# Nanobody Replacements at the Strand Edge of a CheY-like Protein

## The chemical problem of the site

The target is a CheY-like chemotaxis protein from Flavobacterium, and the binder is a nanobody. Both are numbered sequentially along the chains shown.

Target sequence: MLYRNILLIDDDREDAELFMEAVDQLNKNILLRWESSPQTALEELRGSDKLPELIFLDYNMPRINGLELLVSLKNDARLKDIPVVMISTPSADFMKSKIGQHNILAYISKPNSFGELLSQLDSLLQP

Starting nanobody, the first parent sequence: QVQLVESGGGLVQPGRSLRLSCAASGYINIIFALAWYRQAPGKQRELVASINFADSTDYADSVKGRFTISRDNGKNTVYLQMNSLKPEDTAVYYCNVFLTEYWGQGTQVTVSS

This is the structural model for those sequences.
């Protein structure tokens, strides 16, 4: 995986801070940005000349959930080809019916520990 | 980095079947979109089949109706069932998570009389 410019969209500050700490500990020369607002993230993506190479997207966000944001990304001609990793607590089976034919790179069940988070990110990100 | 191990190749006669396996151990809480590729000597590597998170599949025209990609429930083990094999299917077959620069050894499939 050769992703260096990565966007995290997650409205949960505690989860986002753990994610950022995990990326720092992996020491993989990655530029990570965090956006807590899905509405702001979408506006910035639509207006930006420089797009992220990978989006990590949390499903459980109260106003615009991650599926609604995923659909918005996939319906936009500039944004649809950006790889998306979905992160969520719902079961994989539940999410399969919701995601349908939309292509995502991977689905991650939220980890039970920081060590598991490190392992998940290490497997998805370049050395 | 993701480590995927291909297996199940071999030498078979035309018209026979093989089942290839692609295994990623230790990724219980991650479900990848995975694909099978193949490369014959002197040719470019080509996409053969893919399976996304929701088990939606896609196939190269040259293998439609003969090859089937599938995934074990709750696992990152993906299979390629290859039926009605032809000599032109002879190649090294690779399994990969999209867009990696590093390829494993693959598994050799040889279809010969």
């Amino acid at each position: 995986m050769l992703y260096r410019n990565i966007l995290l969209i997650d409205d949960d500050r505690e989860d986002a801070e753990l994610f950022m700490e995990a990326v720092d500990q992996l020491n993989k020369n990655i530029l990570l940005r965090w956006e807590s607002s899905p509405q702001t993230a979408l506006e910035e993506l639509r207006g930006s000349d420089k797009l992220p190479e990978l989006i990590f997207l949390d499903y459980n966000m109260p106003r615009i959930n991650g599926l609604e944001l995923l659909v918005s990304l996939k319906n936009d001609a500039r944004l649809k080809d950006i790889p998306v990793v979905m992160i969520s607590t719902p079961s994989a089976d539940f999410m399969k019916s919701k995601i349908g034919q939309h292509n995502i790179l991977a689905y991650i069940s939220k980890p039970n520990s920081f060590g598991e988070l490190l392992s998940q990110l290490d497997s998805l990100l370049q050395p | 980095q993701v480590q995927l191990v291909e297996s199940g190749g071999g030498l078979v006669q035309p018209g026979r079947s093989l089942r290839l396996s692609c295994a990623a151990s230790g990724y219980i809480n991650i479900i990848f979109a995975l694909a099978w590729y193949r490369q014959a000597p002197g040719k470019q590597r080509e996409l053969v089949a893919s399976i996304n998170f929701a088990d939606s599949t896609d196939y190269a025209d040259s293998v439609k109706g003969r090859f089937t990609i599938s995934r074990d429930n709750g696992k990152n083990t993906v299979y390629l069932q290859m039926n009605s094999l032809k000599p032109e299917d002879t190649a090294v077959y690779y399994c990969n998570v999209f867009l990696t620069e590093y390829w494993g050894q693959g598994t050799q499939v040889t279809v010969s009389s």

The site asks one small surface to satisfy several kinds of chemistry. A target helix offers a greasy patch (Ala92, Met95, Ile99) interrupted by the positive charge of Lys96. Beside it, the strand from Ala106 to Ser109 has backbone groups free to pair, and the loop before it presents the polar Asn103. The last helix and the chain ends add Ser123, Leu124 and Gln126.

In the starting model, the binder's CDR1 lies along the strand, with Asn29, Ile31 and Ala33 pairing backbone to backbone with target Ser109, Tyr107 and Leu105. CDR2 places Phe53 on the greasy patch and Asp55 in a salt bridge with Lys96. The short CDR3 sits near the chain ends.

Nothing here is measured: the structures are modelled, and each outcome rests on how a structure prediction model scores the interface, not on an assay.

## p.Thr100Ser

The first trial trims binder Thr100, in CDR3, to serine. The threonine makes only a slight contact with target Met1. The variant scores level with the parent sequence, which is kept. Ser100 has no lasting contact with the target. Serine keeps the hydroxyl and loses a methyl group, so there was probably little here to lose.

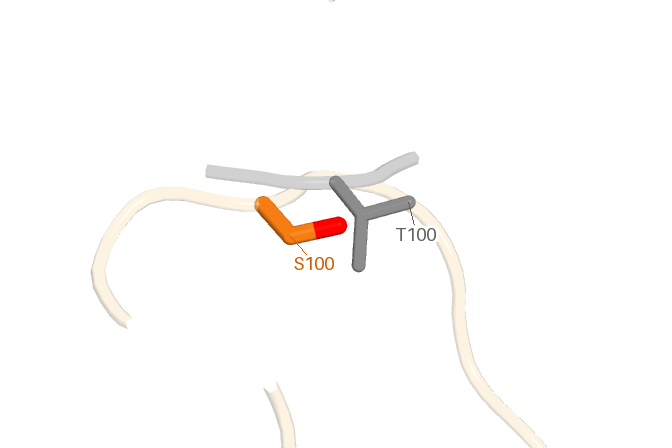
Close-up of p.Thr100Ser, old side chain gray and new one orange, with the old binder laid onto the new pose and no target residue (blue) close enough to be drawn. Throughout, dashed lines are the polar contacts of just the one model drawn; the text counts only contacts that most of the models share.

## p.Ile31Arg

Ile31 sits in the middle of CDR1, where its backbone pairs with that of target Tyr107. The trial puts arginine there. The variant ranks lower than the parent sequence, which stays. Its pose is too uncertain for contacts to be read. A plausible reason is that a long, charged side chain replaces a compact, greasy one.

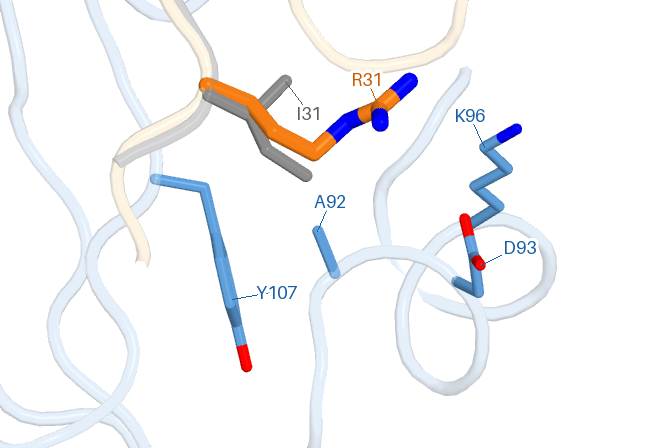
Close-up of p.Ile31Arg with target residues Ala92, Asp93, Lys96 and Tyr107.

## p.Ile31Ser, p.Phe32Tyr and p.Leu99Phe

Three replacements come together: Ile31, again the partner of Tyr107, becomes serine; Phe32, which rests on target Leu124, becomes tyrosine; and Leu99 in CDR3, with no steady target contact, becomes phenylalanine. The trio scores below the parent sequence and is dropped. No reliable pose emerges, and the loss cannot be assigned to any one change.

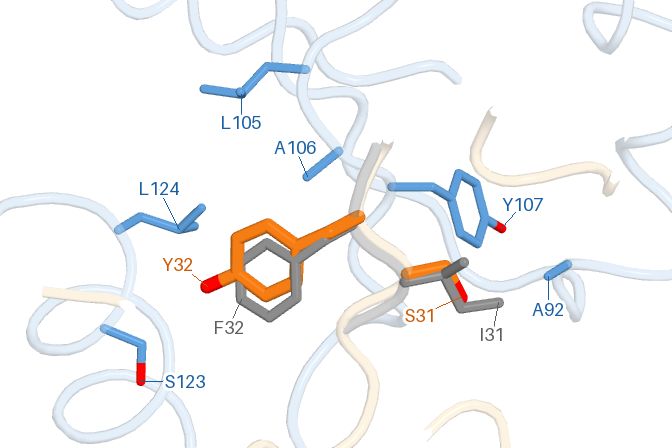
Close-up of p.Phe32Tyr and p.Ile31Ser with target residues Ala92, Leu105, Ala106, Tyr107, Ser123 and Leu124.

## p.Asn52Tyr

Asn52, in CDR2, hydrogen-bonds to target Asn103. This trial replaces it with tyrosine. The variant scores far above the parent sequence and takes its place, so Tyr52 is carried forward. The new ring lies against Asn103, and binder Ser56 now hydrogen-bonds to that same residue. In CDR3, Leu99 gains a backbone hydrogen bond to Tyr3 and packing on Pro83. The likely local benefit is the broad aromatic surface; the contacts do not explain the distant gains.

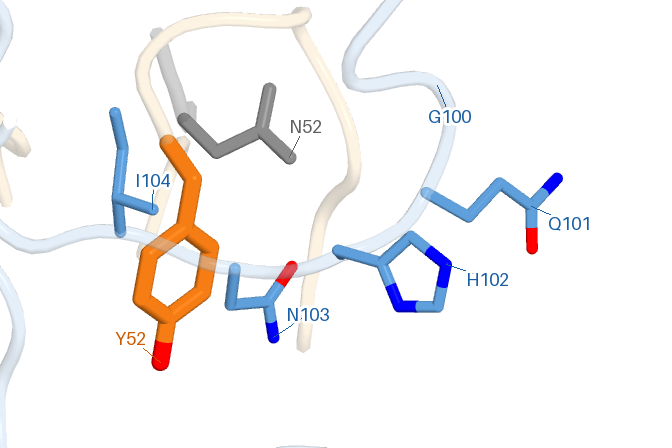
Close-up of p.Asn52Tyr with target residues Gly100, Gln101, His102, Asn103 and Ile104.

## p.Tyr52Glu

The same position, now a tyrosine packed on Asn103, receives glutamate. The result ranks far below the parent sequence, which is retained. Glu52 still packs on Asn103, but in CDR3 Leu99 loses its contacts with Tyr3 and Pro83, and Tyr102 its hydrogen bond to the backbone of Ser123. Swapping an aromatic ring for a negative charge probably hurts, though the contacts at position 52 do not themselves show why.

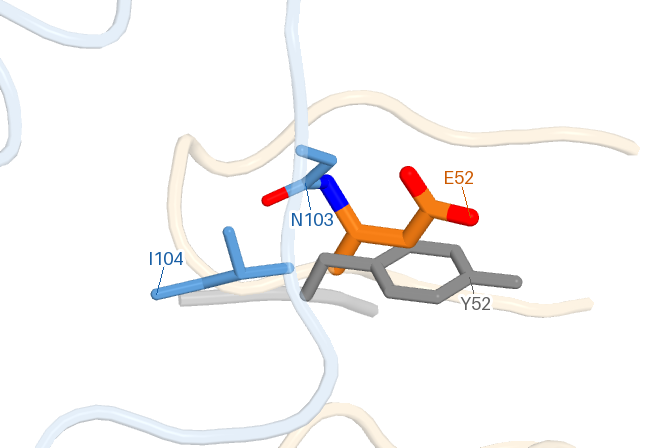
Close-up of p.Tyr52Glu with target residues Asn103 and Ile104.

## p.Glu101Asp

Glu101, late in CDR3, packs against target Met1 and hydrogen-bonds to its backbone. Aspartate is tried instead. The variant ranks about equal to the parent sequence, which remains in use. Asp101 leaves Met1 and packs on Pro127, while Leu99 loses Pro83. The charge is unchanged and the side chain only slightly shorter, which may be why the exchange is neutral.

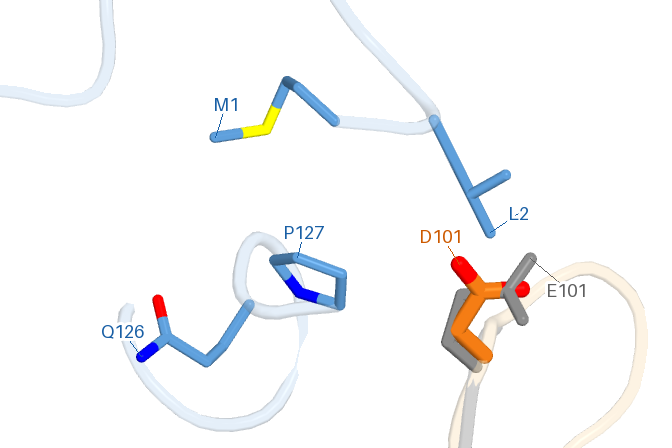
Close-up of p.Glu101Asp with target residues Met1, Leu2, Gln126 and Pro127.

## p.Ile31Thr

Threonine now replaces Ile31, whose backbone pairs with Tyr107. It scores below the parent sequence and is not kept. The pairing survives. Phe98 and Leu99 even gain packing, on Leu105 and on Tyr3 and Leu124, while Leu99 loses its backbone hydrogen bond to Tyr3 and Tyr102 its packing on Gln126. Since the backbone contact holds, the more polar side chain is the likelier cause.

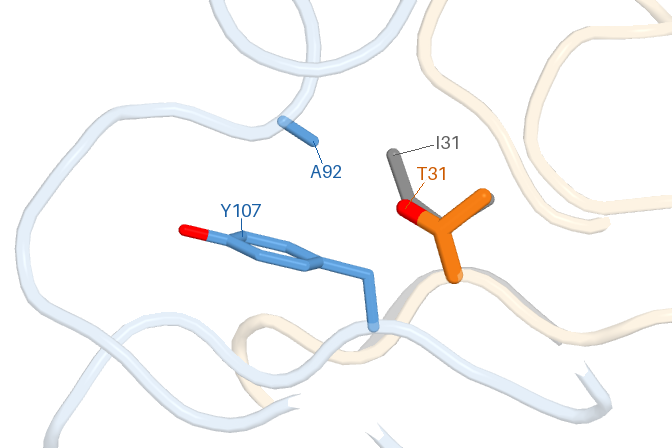
Close-up of p.Ile31Thr with target residues Ala92 and Tyr107.

## p.Ile31Thr, p.Phe53Pro and p.Ser56Asp

Ile31Thr returns with two CDR2 changes. Phe53, which becomes proline, covers Ala92, Met95, Lys96, Ile99, Ile104 and Tyr107; Ser56, which becomes aspartate, hydrogen-bonds to Asn103. The combination falls far below the parent sequence, which stands. The pose is unreliable. Ile31Thr alone cost less, so the CDR2 pair probably adds to the damage, in unknown shares.

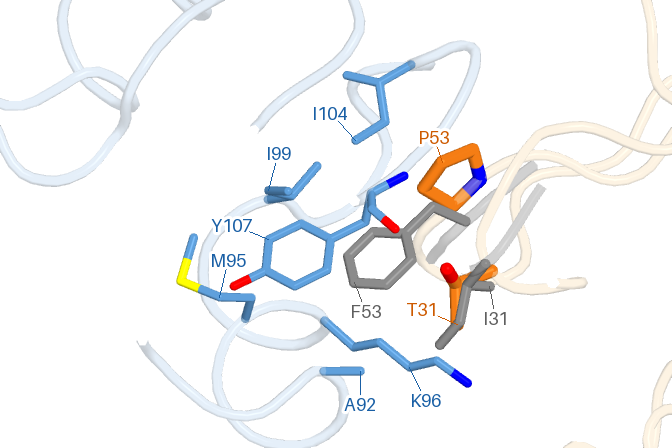
Close-up of p.Phe53Pro and p.Ile31Thr, the variant laid onto the earlier design's pose, with target residues Ala92, Met95, Lys96, Ile99, Ile104 and Tyr107.

## p.Tyr52Asn, p.Asp55Gly and p.Ser56Asn

All three replacements fall in CDR2. Tyr52, packed on Asn103, reverts to asparagine; Asp55, in a salt bridge with Lys96, becomes glycine; Ser56, hydrogen-bonded to Asn103, becomes asparagine. The variant ranks far lower than the parent sequence and is set aside. Without a trustworthy pose the blame cannot be divided, but glycine has no charge with which to answer Lys96.

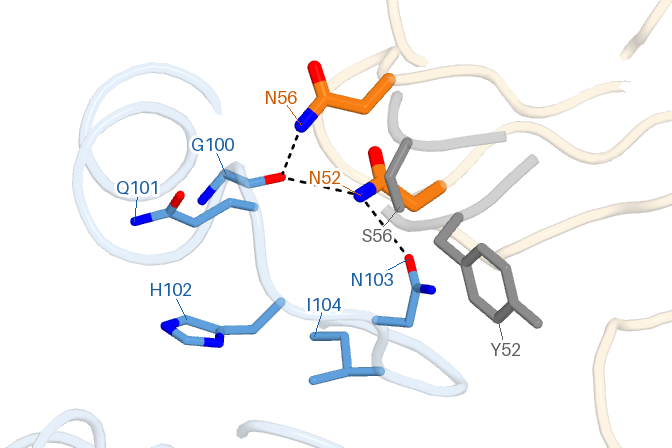
Close-up of p.Tyr52Asn and p.Ser56Asn with target residues Gly100, Gln101, His102, Asn103 and Ile104.

## p.Tyr52Gly

Here Tyr52 alone, with its ring on Asn103, is cut back to glycine. The score drops far below that of the parent sequence, which is kept. The model settles on no dependable pose. The simplest inference is that glycine has no side chain with which to cover Asn103.

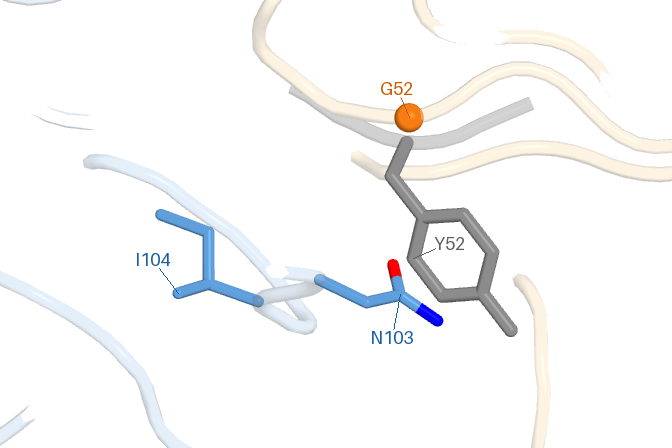
Close-up of p.Tyr52Gly with target residues Asn103 and Ile104.

## p.Tyr52Gln

Glutamine offers position 52 length and polarity in place of the tyrosine ring that packs on Asn103. It ranks below the parent sequence, which is unchanged. Gln52 still packs on Asn103 and adds a hydrogen bond to the backbone of Ile104, but Ser56 loses its own bond to Asn103. The extra polar contact apparently does not make up for the lost aromatic surface.

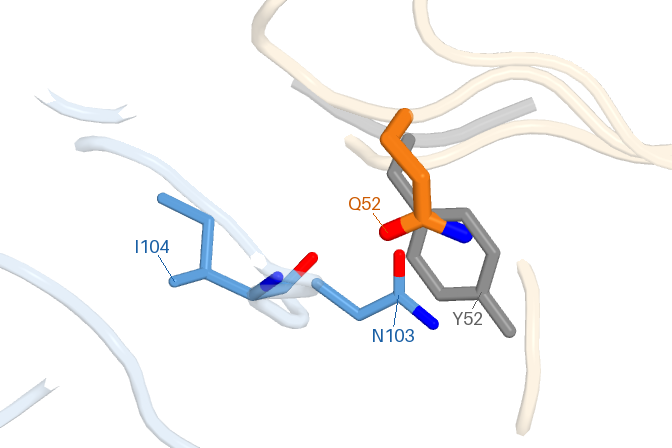
Close-up of p.Tyr52Gln with target residues Asn103 and Ile104.

## p.Phe53Asp

Phe53 is the binder's main greasy contact, spread over Ala92, Met95, Lys96, Ile99, Ile104 and Tyr107. Aspartate replaces it. The variant scores far below the parent sequence and goes no further. Its pose is not dependable. A small, negatively charged group is probably a poor match for a largely hydrophobic patch, even with Lys96 nearby.

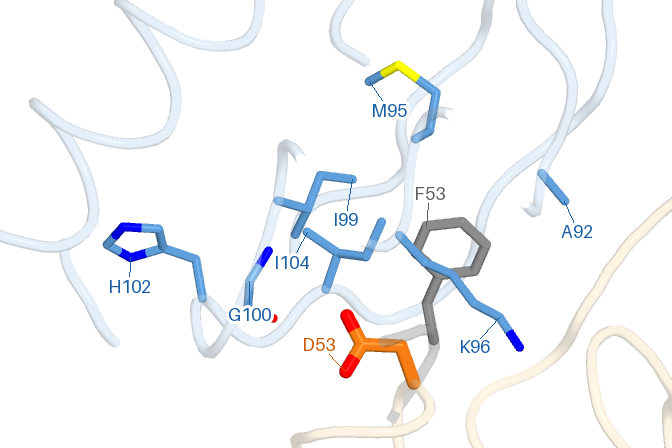
Close-up of p.Phe53Asp, the variant laid onto the earlier design's pose, with target residues Ala92, Met95, Lys96, Ile99, Gly100, His102 and Ile104.

## p.Tyr52Leu, p.Leu99Ala and p.Tyr102Val

Tyr52, on Asn103, becomes leucine. Leu99, which packs on Pro83 and Leu105 and bonds through its backbone to Tyr3, becomes alanine. Tyr102, which packs on Ser123 and Gln126 and hydrogen-bonds to the backbone of Asp122 and Ser123, becomes valine. Together they rank far below the parent sequence, which stays. Leu52 keeps Asn103, but Ala99 and Val102 make only slight contacts, and Ser56 loses its bond to Asn103. Valine cannot replace the tyrosine's hydrogen bonds; how much each change costs is unresolved.

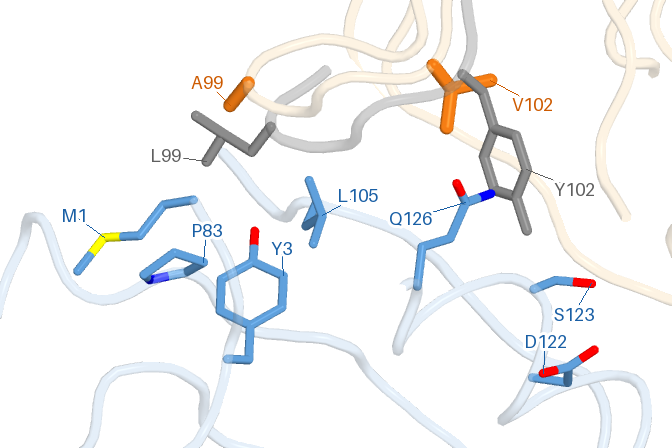
Close-up of p.Leu99Ala and p.Tyr102Val with target residues Met1, Tyr3, Pro83, Leu105, Asp122, Ser123 and Gln126.

## p.Phe98Leu, p.Leu99Gly and p.Glu101Asn

This trial rewrites much of CDR3. Phe98, grazing Leu105, becomes leucine; Leu99, with the contacts just described, becomes glycine; Glu101, packed on and hydrogen-bonded to Met1, becomes asparagine. The variant scores above the parent sequence, and all three replacements are carried forward. Leu98 still grazes Leu105, Gly99 keeps the backbone bond to Tyr3, and Asn101 packs on Leu2 and Pro127. Asn29 loses packing on Ser109, and Tyr102 on Gln126. The gain belongs to the set; the contacts do not single out a cause.

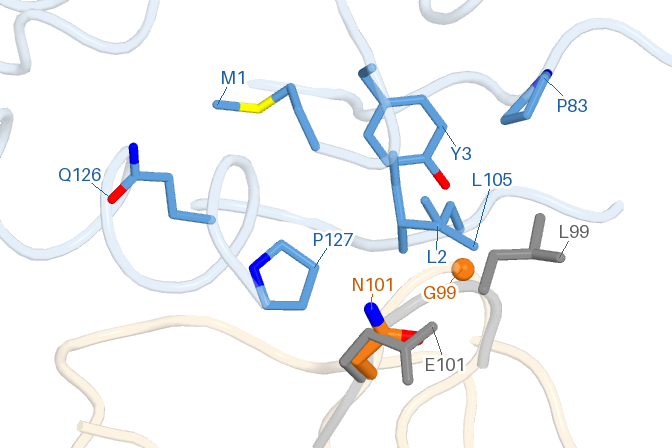
Close-up of p.Leu99Gly and p.Glu101Asn with target residues Met1, Leu2, Tyr3, Pro83, Leu105, Gln126 and Pro127.

## p.Thr100Leu

Thr100, now lightly touching Leu2 and Leu124, is replaced by leucine. The variant ranks below the parent sequence, which remains. Leu100 only grazes Met1, Ser123 and Leu124, while its neighbours lose contacts: Gly99 with Tyr3, Asn101 with Leu2, and Tyr102 with the backbone of Ser123. The bulkier side chain may disturb CDR3 without earning firm packing of its own.

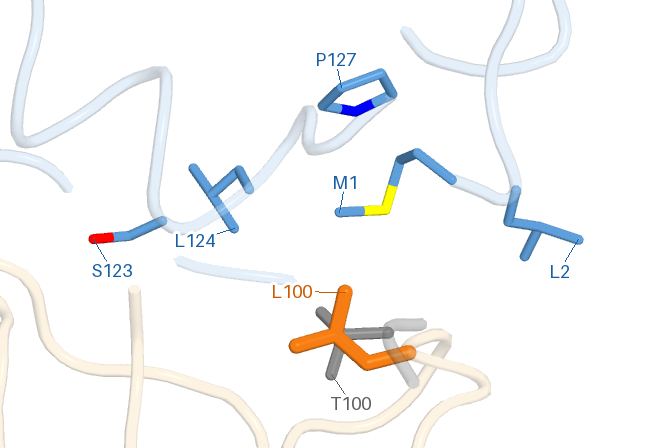
Close-up of p.Thr100Leu with target residues Met1, Leu2, Ser123, Leu124 and Pro127.

## p.Ile30His, p.Ala33Tyr and p.Ser56Asn

Ile30, packed on Ile108 and Gln120, becomes histidine; Ala33, paired with and packed on Leu105, becomes tyrosine; Ser56, bonded to Asn103, becomes asparagine. The set lands far below the parent sequence and is discarded. No pose can be trusted. Tyrosine is much larger than alanine and may crowd the strand, but the three effects remain entangled.

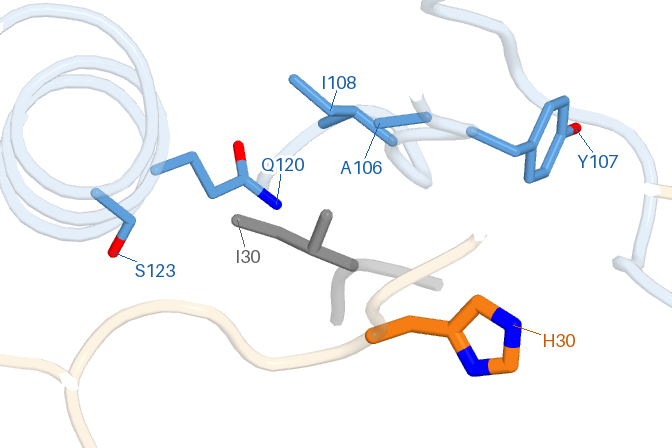
Close-up of p.Ile30His, the variant laid onto the earlier design's pose, with target residues Ala106, Tyr107, Ile108, Gln120 and Ser123.

## p.Tyr52Asn

With the new CDR3 in place, Tyr52, still packed on Asn103, is returned alone to asparagine. It scores lower than the parent sequence, so tyrosine stays. Asn52 hydrogen-bonds to Asn103 and Ile30 gains Leu124, but Ser56 loses its bond to Asn103 and Asn101 its packing on Leu2. One polar contact seems worth less than the ring's surface.

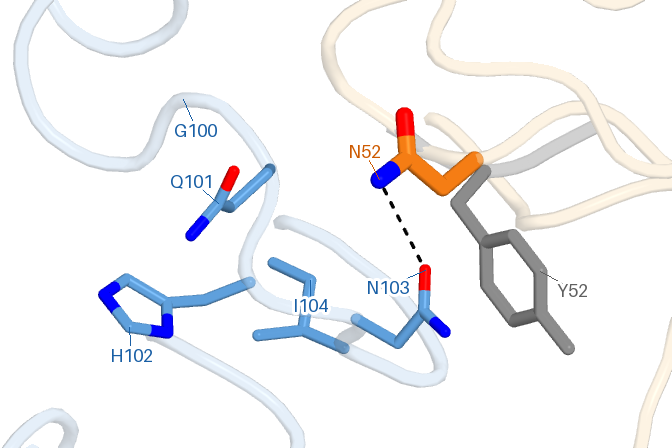
Close-up of p.Tyr52Asn with target residues Gly100, Gln101, His102, Asn103 and Ile104.

## p.Tyr102Thr

Tyr102, at the end of CDR3, packs on Ser123 and hydrogen-bonds to its backbone. Threonine takes its place. The variant ranks above the parent sequence and replaces it. Thr102 hydrogen-bonds to Gln126; elsewhere Gln1 gains a bond to Asp122, Asn29 packs on Ser109 and Phe32 on Ser123, while Asn101 loses Leu2. Threonine is smaller yet keeps a hydroxyl, which may let neighbouring residues approach.

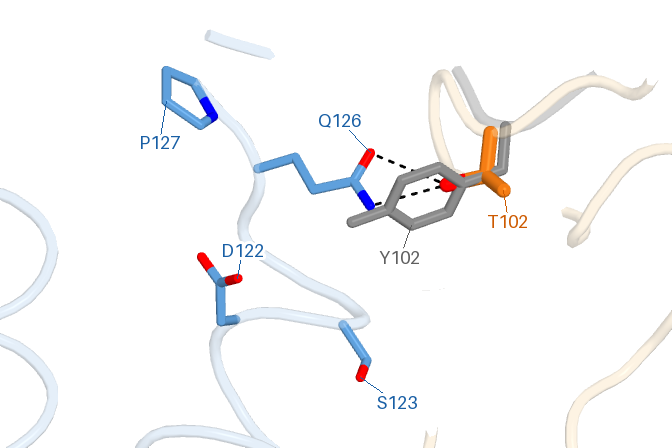
Close-up of p.Tyr102Thr with target residues Asp122, Ser123, Gln126 and Pro127.

## The best design

This last variant is the best overall, scoring far above the starting nanobody. It carries Tyr52, Leu98, Gly99, Asn101 and Thr102.

Final sequence: QVQLVESGGGLVQPGRSLRLSCAASGYINIIFALAWYRQAPGKQRELVASIYFADSTDYADSVKGRFTISRDNGKNTVYLQMNSLKPEDTAVYYCNVLGTNTWGQGTQVTVSS

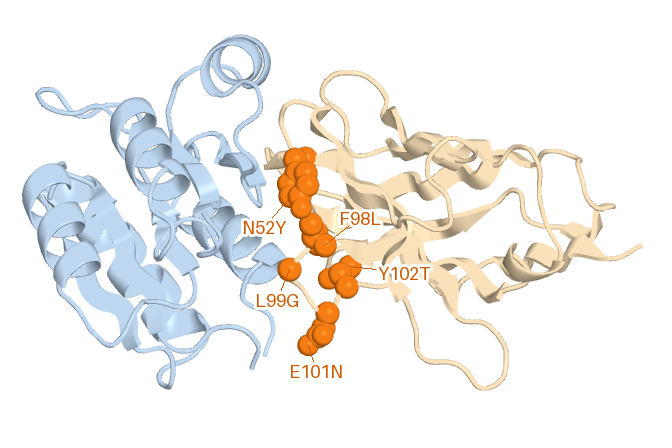
The whole final complex, target pale blue and binder pale orange, with the side chains that differ from the start as orange spheres.

## What this target wants from a binder

The predictions favor a CDR1 that pairs along the target strand through residues 29, 31 and 33. Position 31 favors isoleucine: arginine and threonine each score lower alone, and serine does so in company. Small Ala33 suits the strand, though its replacement was tested only alongside others.

In CDR2, position 52 wants an aromatic ring over Asn103. Asparagine and glutamine fall short, and glutamate and glycine do far worse; leucine fails only within a set. Position 53 wants a large hydrophobic side chain on the helix patch, and a negative charge there is to be avoided. Keeping Asp55 opposite Lys96 and Ser56 near Asn103 is sensible, but neither was tested alone.

CDR3 favors modest side chains. Position 100 tolerates serine but not leucine, and position 102 prefers threonine to tyrosine. Leu98, Gly99 and Asn101 are favored as a group, with their separate merits unknown. Whether any of these designs truly binds remains to be measured.